Scientist: The target is a PaREP1 family protein from Sulfolobaceae: METLNESKKEFYTYFISTSKFYYDLSNTVNSPIVVCEMLYEAINAGIKLLSYYFSLQDKPRTEVVKELSSILGDWVEYYWNLGLTLHYDCYLSGNVDEDDIPLYENQVKDFISRVEEVVFG

The starting antibody Fv, numbered sequentially along each chain, is: VH: QVQLVQSGAEVKKPGASVKVSCKASGYTIEYHPMNWMRQAPGQGLEWMGWIILAMDTITYADKFQGRVTFTLDTSISTAYMELSRLRSDDTAVYYCARVSMALGGALAYWGQGTLVTVSS VL: DVVMTQSPLSLPVTLGQPASISCRSSQSLVFSGDDDLLHWYLQKPGQSPQLLIYLASNRLSGVPDRFSGSGSGTDFTLKISRVEAEDVGVYYCMQNLNGPYTFGQGTKLEIK

The two are predicted to dock like this:
């Protein structure tokens, strides 16, 4: 009986659903700064899921991203750098070009798909 | 609006070091990769590496490993590239550039370039 | 390392005529199903490089529509439908899929 494996799958499903929830929420708001933060939280939830999947959850985020990039490829670091832009430039500093928002959204959608493939695929 | 303003031209002798500065405005430099490129006279662009302070990550292209150092001074929003043990074939224009993650990580913002001439 | 190979390296063009520049990578640049991490830059005489095309085919805002990018995987093309005097300079393709990030050798476009 794979009881631990089933509990892990339910746990992982909760995190990917959280990531998708933030992505979907970003599509319903009109404030570019709020969109950026919702997209950041979608990335954040996905990285957190990967950290649990690879038993890295007790490490600082910077180390987690480096180790995940070593395991999965540079795309992890790429998307985390996107998250830094969304949170620090756009949300916290207000430095956002509205024409960039659809481009950010498309990239976060692709990120979520990659995380799903790694964990469930 | 992102702007990158580099230090002025330098003339150096072989064996010396040079430190090029890149002052950034319109964003917070510690949270974005800062890239360095060079271009020898009449030649193409060559990537030297990048630094992301927030990730405690520095990557040097293999050709420059051991001779180049990237640093940031966040208090004055300035990036630095230092190249040591200069040779005549290090004569080039050196560029800093920042990516745009909206544009797939393309190098969207460039400094004006700094000519470094190495001659005896 | 990903090797980026441009051709031609020298491109004299008659004003008003089309131009085409090829860029080939030694490895696939596909990042996602729809996106290749391949970008095109123009360095006008005496200036820093400037971004023209990102993700193989997308024009940066403000770039004239006579510029177009195409291709995927390992083979990419930049086209100028009608060359103007302001298009003179050196064109570079660049990949950021795998470090070290690499540029093509450059294509010098000149008016005949």
């Amino acid at each position: 009986m794979e009881t631990l494996n089933e509990s892990k799958k339910e746990f992982y499903t909760y995190f990917i659903s959280t990531s998708k929830f933030y992505y979907d929420l970003s599509n319903t708001v009109n404030s570019p700064i709020v969109v950026c933060e919702m997209l950041y939280e979608a990335i954040n939830a996905g990285i957190k899921l990967l950290s649990y999947y690879f038993s890295l959850q007790d490490k600082p985020r910077t180390e987690v991203v480096k180790e995940l990039s070593s395991i999965l490829g540079d795309w992890v670091e790429y998307y985390w750098n996107l998250g830094l832009t969304l949170h620090y430039d756009c949300y916290l500093s207000g430095n956002v070009d509205e024409d960039d928002i659809p481009l950010y959204e498309n990239q976060v959608k692709d990120f979520i798909s990659r995380v799903e493939e790694v964990v469930f695929g | 609006q992102v702007q990158l303003v580099q230090s002025g031209a330098e003339v150096k002798k072989p064996g010396a070091s040079v430190k090029v500065s890149c002052k950034a405005s319109g964003y917070t430099i510690e949270y974005h990769p800062m890239n360095w490129m060079r271009q020898a006279p009449g030649q193409g662009l060559e990537w030297m590496g990048w630094i992301i302070l927030a990730m405690d990550t520095i990557t040097y292209a293999d050709k420059f490993q051991g001779r180049v150092t990237f640093t940031l001074d966040t208090s004055i929003s300035t990036a630095y590239m230092e190249l040591s043990r200069l040779r005549s074939d290090d004569t080039a224009v050196y560029y800093c550039a920042r990516v745009s993650m909206a544009l797939g990580g393309a190098l969207a913002y460039w400094g004006q370039g700094t000519l470094v001439t190495v001659s005896s | 390392d990903v090797v980026m190979t441009q051709s031609p390296l020298s491109l004299p063009v008659t004003l008003g005529q089309p131009a085409s520049i090829s860029c080939r990578s030694s490895q696939s640049l596909v990042f996602s199903g729809d996106d290749d991490l391949l970008h095109w830059y123009l360095q006008k005489p005496g200036q820093s490089p400037q971004l023209l095309i990102y993700l193989a085919s997308n024009r940066l805002s403000g770039v004239p529509d006579r510029f177009s990018g195409s291709g995927s995987g390992t083979d990419f093309t930049l086209k100028i439908s009608r060359v103007e005097a302001e298009d003179v300079g050196v064109y570079y393709c660049m990949q950021n899929l795998n470090g070290p990030y690499t540029f093509g050798q450059g294509t010098k476009l000149e008016i005949k």

Every structure and binding effect discussed here is computed rather than measured.

What does heavy-chain His32Gln + Gly105Leu do?

Colleague: His32 rests against target Asp89 and hydrogen-bonds to it, while Gly105 grazes target Tyr78. The pair is predicted to weaken binding greatly, and no reliable pose emerges. Leucine may not fit where glycine sits, or glutamine may serve Asp89 poorly.

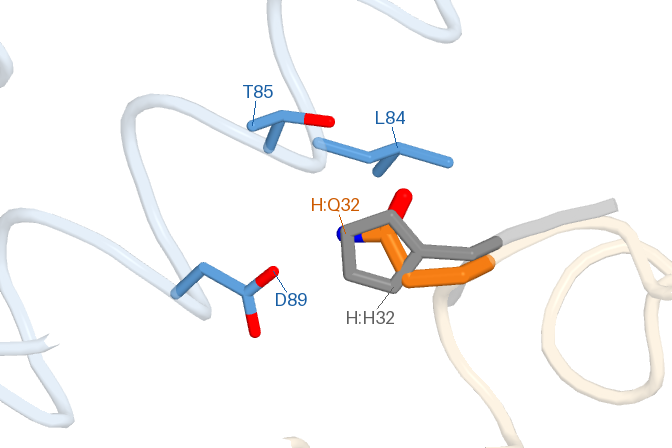
Heavy-chain His32Gln overlaid on the earlier pose, with the old side chain gray, the new one orange, and target Leu84, Thr85 and Asp89 blue. These views use one predicted model apiece and draw its polar contacts as dashes; the text follows the consensus of the predictions, so the two can differ.

Scientist: And heavy-chain Tyr31Met + Thr57Tyr?

Colleague: Tyr31 lies against target Tyr88, and Thr57 brushes target Lys66 and Glu77. Predicted binding is far weaker, with no dependable placement. Losing an aromatic partner for Tyr88 could be responsible, as could the added bulk at 57.

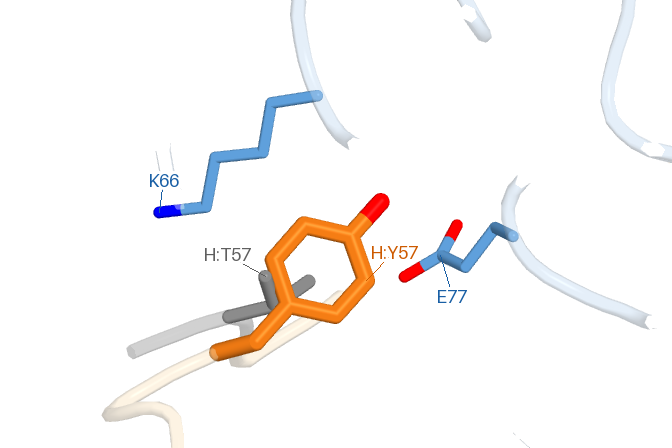
Heavy-chain Thr57Tyr overlaid on the earlier pose, beside target Lys66 and Glu77.

Scientist: What about light-chain Phe31Pro?

Colleague: Phe31, in CDR-L1, nestles among target Trp75, Tyr78, Tyr79 and Arg114, with a backbone hydrogen bond to Arg114. This swap is predicted to weaken binding severely. The pose is uncertain, but proline probably cannot cover that aromatic patch and may distort the loop.

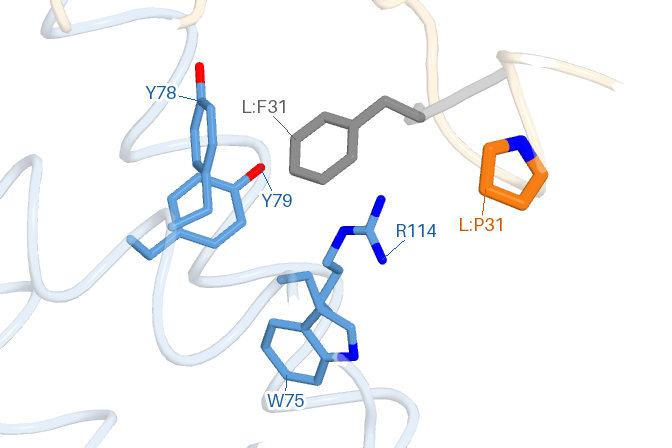
Light-chain Phe31Pro overlaid on the earlier pose, among target Trp75, Tyr78, Tyr79 and Arg114.

Scientist: How does heavy-chain Asp56Leu + Gly105Tyr fare?

Colleague: Asp56 has a backbone hydrogen bond with target Lys66, and Gly105 just reaches target Tyr78. Modelled binding weakens sharply, leaving no trustworthy pose. Tyrosine may crowd the target helix, and leucine removes a negative charge near the lysine.

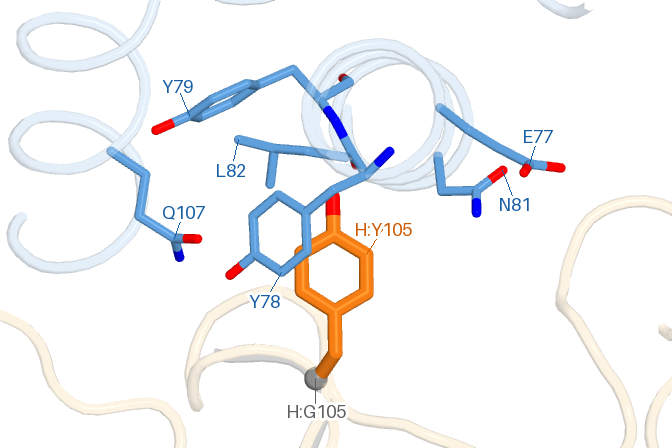
Heavy-chain Gly105Tyr overlaid on the earlier pose, near target Tyr78, Asn81 and Leu82.

Scientist: What happens with heavy-chain Ile52Leu?

Colleague: Ile52, in CDR-H2, lightly touches target Glu77 and Asn81. The swap is predicted to strengthen binding greatly, and this candidate becomes the working design. Leu52 only skims target Asn81 and Leu84. Moving the side chain's branch may ease the fit, but such light contacts do not explain so large a gain.

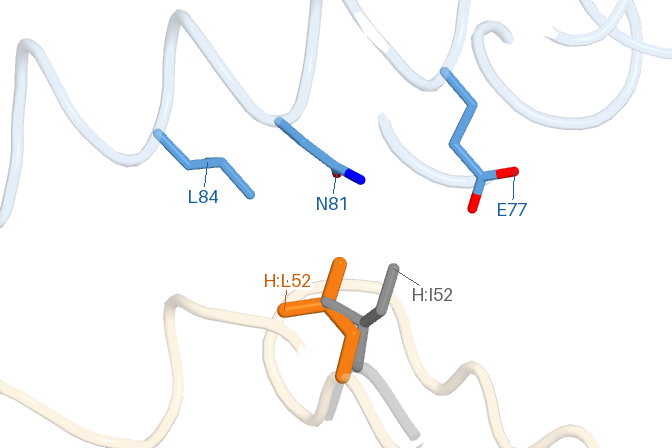
Heavy-chain Ile52Leu with target Glu77, Asn81 and Leu84.

Scientist: On that background, what does heavy-chain Ala102Ile do?

Colleague: Ala102, in CDR-H3, tucks against target Asp100, Leu103 and Tyr104, with a backbone hydrogen bond to Gln107. Binding is expected to be much weaker. No convincing pose appears, perhaps because the space is too tight for a branched side chain.

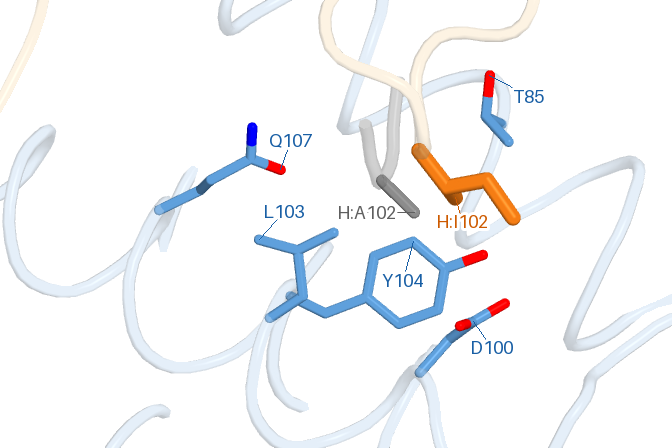
Heavy-chain Ala102Ile with target Asp100, Leu103, Tyr104 and Gln107.

Scientist: And its neighbor, heavy-chain Leu103Tyr?

Colleague: That leucine makes glancing contact with the target's own Leu103. Predicted binding is essentially unchanged, so the swap is not kept. Tyrosine sits more fully against target Leu103, but heavy-chain Ala102 loses its bond to target Gln107, and the effects may cancel.

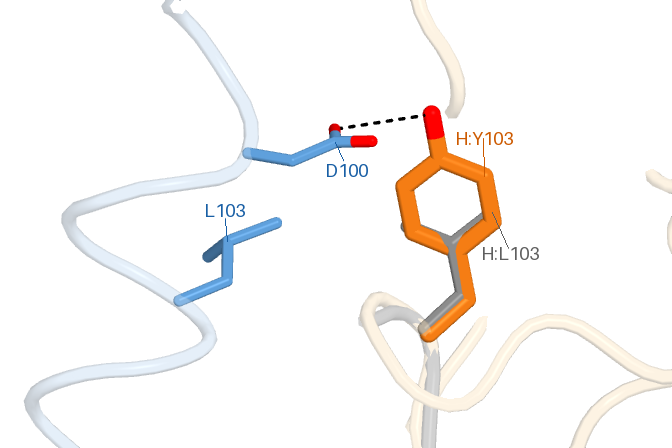
Heavy-chain Leu103Tyr with target Asp100 and Leu103.

Scientist: What comes of heavy-chain Tyr31Ser + Ala102Gly?

Colleague: Tyr31 leans on target Tyr88, and Ala102 fills the space by target Asp100, Leu103 and Tyr104. Shrinking both is predicted to weaken binding drastically, and the antibody has no well-defined placement. Either swap could cost packing, and glycine may also loosen the loop.

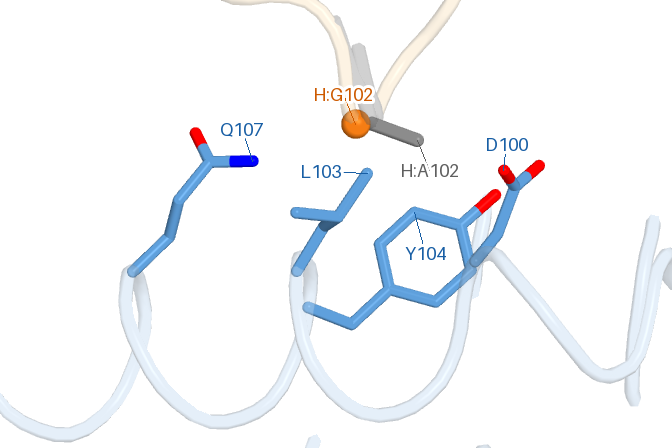
Heavy-chain Ala102Gly overlaid on the earlier pose, by target Asp100, Leu103, Tyr104 and Gln107.

Scientist: What about heavy-chain Leu103Tyr + light-chain Gly33Asp?

Colleague: The leucine grazes target Leu103, and Gly33 has no lasting target contact. Together the swaps are predicted to strengthen binding, and both enter the working design. Tyrosine again meets target Leu103, while Asp33 finds no consistent partner. Heavy-chain Ala102 loses its bond to target Gln107, and light-chain Ser32 loses its hydrogen bond and packing with target Asp110. Since tyrosine alone is neutral, Asp33 seems to matter, alone or in combination, though the contacts do not show why.

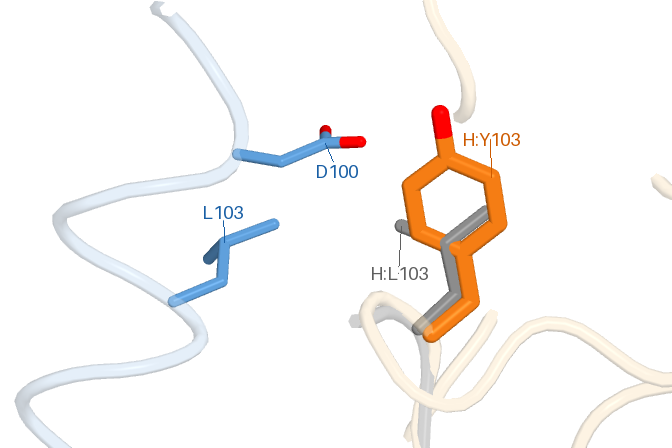
Heavy-chain Leu103Tyr beside target Asp100 and Leu103.

Scientist: How does heavy-chain Trp50Arg + Met55Ser compare?

Colleague: Trp50 rests on target Glu77. Met55 reaches among target Thr62, Val65, Trp80 and Leu84, with a backbone hydrogen bond to Lys66. Computed binding is far weaker. Arg50 forms a salt bridge with Glu77, and heavy-chain His32 gains a hydrogen bond to target Asp89, but Ser55 only brushes target Thr62, Lys66, Trp80 and Asn81. The new polar contacts may not repay emptying a largely hydrophobic pocket, though losing tryptophan could also hurt.

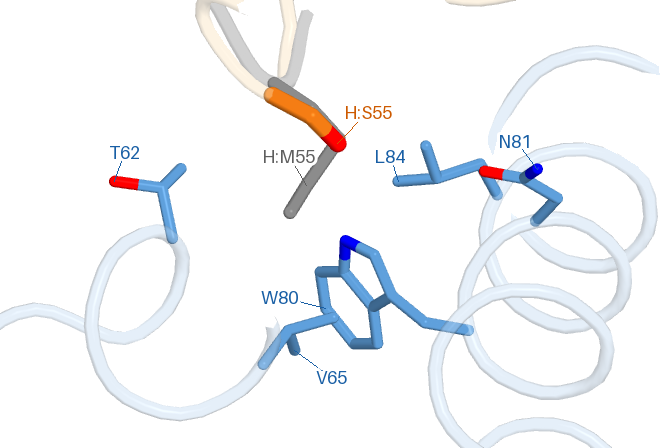
Heavy-chain Met55Ser with target Thr62, Val65, Trp80 and Leu84.

Scientist: And heavy-chain Met55Asn + light-chain Ser32Asp?

Colleague: Met55 occupies that same pocket, while Ser32 skims target Asp110 and Arg114. This pair is predicted to weaken binding greatly, with no credible pose. Asparagine is probably too short and polar for the pocket, and aspartate may repel Asp110.

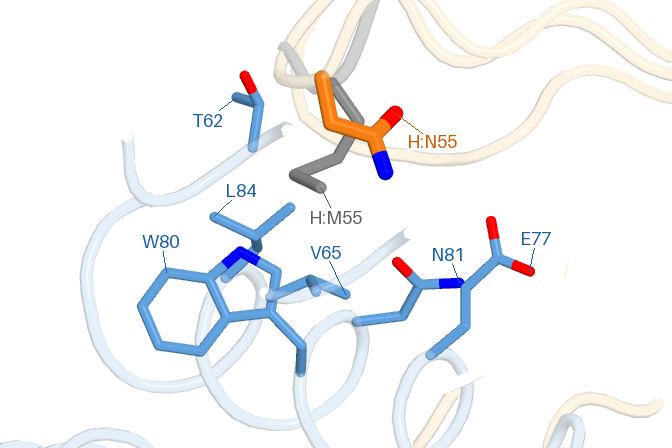
Heavy-chain Met55Asn overlaid on the earlier pose, among target Thr62, Val65, Trp80 and Leu84.

Scientist: What does heavy-chain Tyr31Val + light-chain Asp35Ile do?

Colleague: Tyr31 contacts target Tyr88, and Asp35 sits near another negative charge, target Asp110. Modelled binding weakens steeply. Valine still meets Tyr88, while isoleucine has no regular target contact. Any relief from repulsion seems outweighed, perhaps because valine offers less surface than a ring or because Asp35 helps shape its loop.

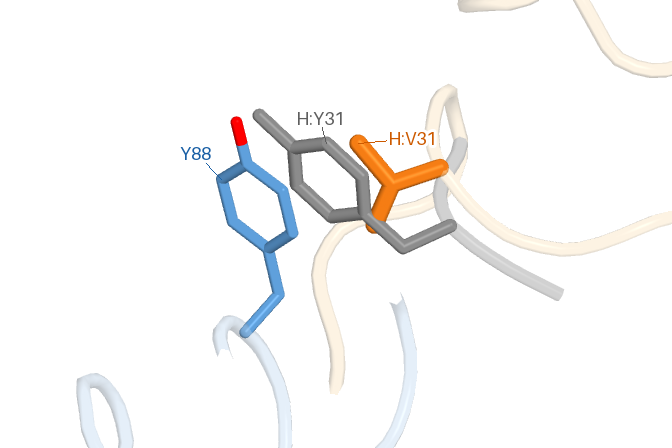
Heavy-chain Tyr31Val with target Tyr88.

Scientist: How about light-chain Ser32Thr + Leu37Met?

Colleague: Ser32 just reaches target Asp110 and Arg114, and Leu37 has no persistent target contact. The swaps are predicted to strengthen binding, so the working design takes both. Thr32 now presses against Asp110 and Met37 against target Tyr78, although heavy-chain Trp50 loses its packing with target Glu77. Threonine's extra methyl and methionine's longer reach may both help, but their contributions cannot be separated.

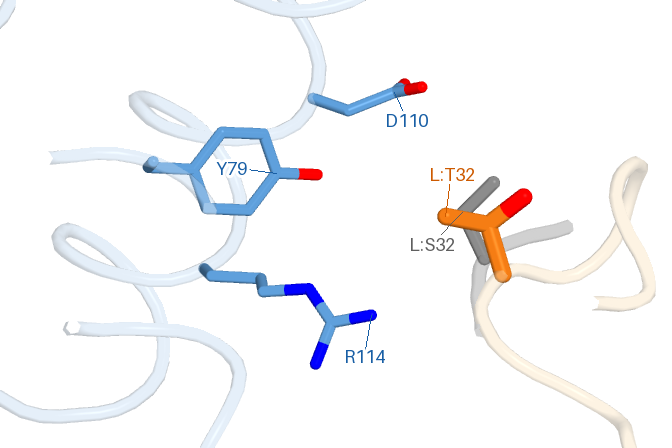
Light-chain Ser32Thr with target Tyr79, Asp110 and Arg114.

Scientist: What happens with heavy-chain Tyr31Ala + Tyr103Trp?

Colleague: These tyrosines lie against target Tyr88 and Leu103, respectively. The candidate is expected to bind more weakly. Alanine keeps contact with Tyr88, but tryptophan merely grazes target Asp100 and Leu103. Heavy-chain Thr28 and His32 gain hydrogen bonds to target Asp89, and heavy-chain Trp50 returns to target Glu77. Those gains apparently fail to offset a lost ring at 31, a poorer fit at 103, or both.

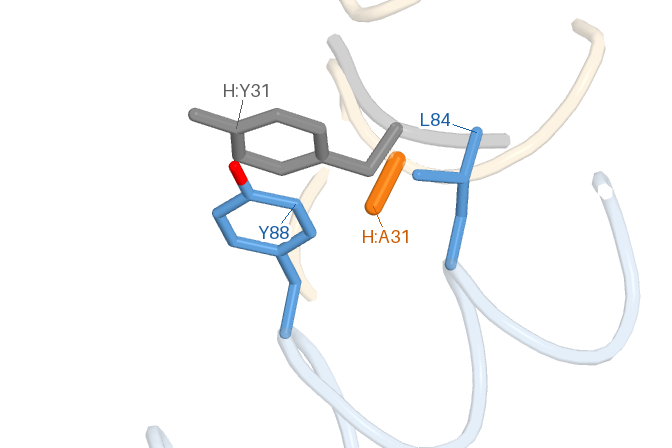
Heavy-chain Tyr31Ala with target Leu84 and Tyr88.

Scientist: And heavy-chain His32Asn?

Colleague: In the working design, His32 rests against target Thr85 and Asp89. The swap is predicted to strengthen binding and is kept. Asn32 only brushes Thr85, and heavy-chain Gly26 loses its backbone hydrogen bond to target Asn95, but heavy-chain Arg98 regains the salt bridge it has with Asp89 in the starting design. The shorter side chain may leave room for that charge pair.

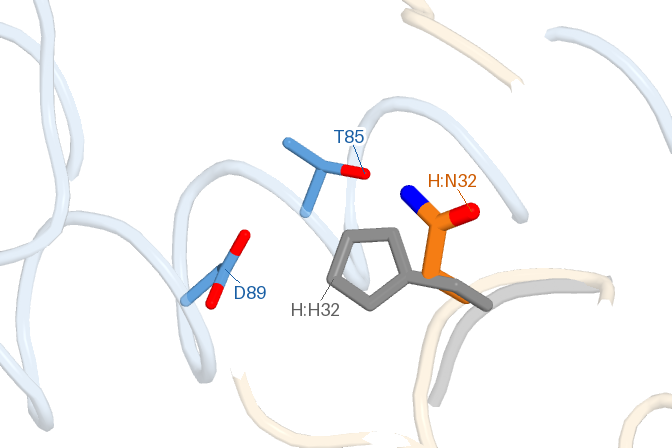
Heavy-chain His32Asn with target Thr85 and Asp89.

Scientist: Which candidate comes out best overall?

Colleague: This one, which is predicted to bind far more strongly than the start and has a confidently modelled interface. It carries heavy-chain His32Asn + Ile52Leu + Leu103Tyr and light-chain Ser32Thr + Gly33Asp + Leu37Met: VH: QVQLVQSGAEVKKPGASVKVSCKASGYTIEYNPMNWMRQAPGQGLEWMGWILLAMDTITYADKFQGRVTFTLDTSISTAYMELSRLRSDDTAVYYCARVSMAYGGALAYWGQGTLVTVSS VL: DVVMTQSPLSLPVTLGQPASISCRSSQSLVFTDDDDMLHWYLQKPGQSPQLLIYLASNRLSGVPDRFSGSGSGTDFTLKISRVEAEDVGVYYCMQNLNGPYTFGQGTKLEIK

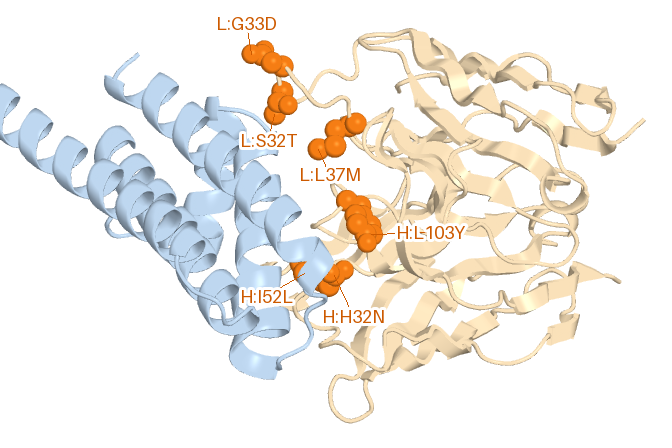
The whole final complex, with the target pale blue, the antibody pale orange, and side chains that differ from the start as orange spheres.

Scientist: So what does this target want from a binder?

Colleague: The predictions favor aromatic and hydrophobic side chains against its helices. Light-chain Phe31 covers target Trp75, Tyr78 and Tyr79, heavy-chain Tyr31 meets target Tyr88, and heavy-chain Met55 fills the pocket by target Val65 and Trp80. Heavy-chain Met101 lies along target Tyr78 and Leu82, and heavy-chain Arg98 pairs with target Asp89, though neither is varied here.

Around that core, they favor heavy-chain Leu52 and Asn32 individually, light-chain Thr32 together with Met37, and heavy-chain Tyr103 together with light-chain Asp33.

They argue most directly against proline at light-chain 31 and against isoleucine replacing the small heavy-chain Ala102. With less certainty, because those swaps come in pairs, they also disfavor bulk at heavy-chain Gly105, short polar residues at heavy-chain 55, losing the ring at heavy-chain 31, and a negative charge at light-chain 32 beside target Asp110.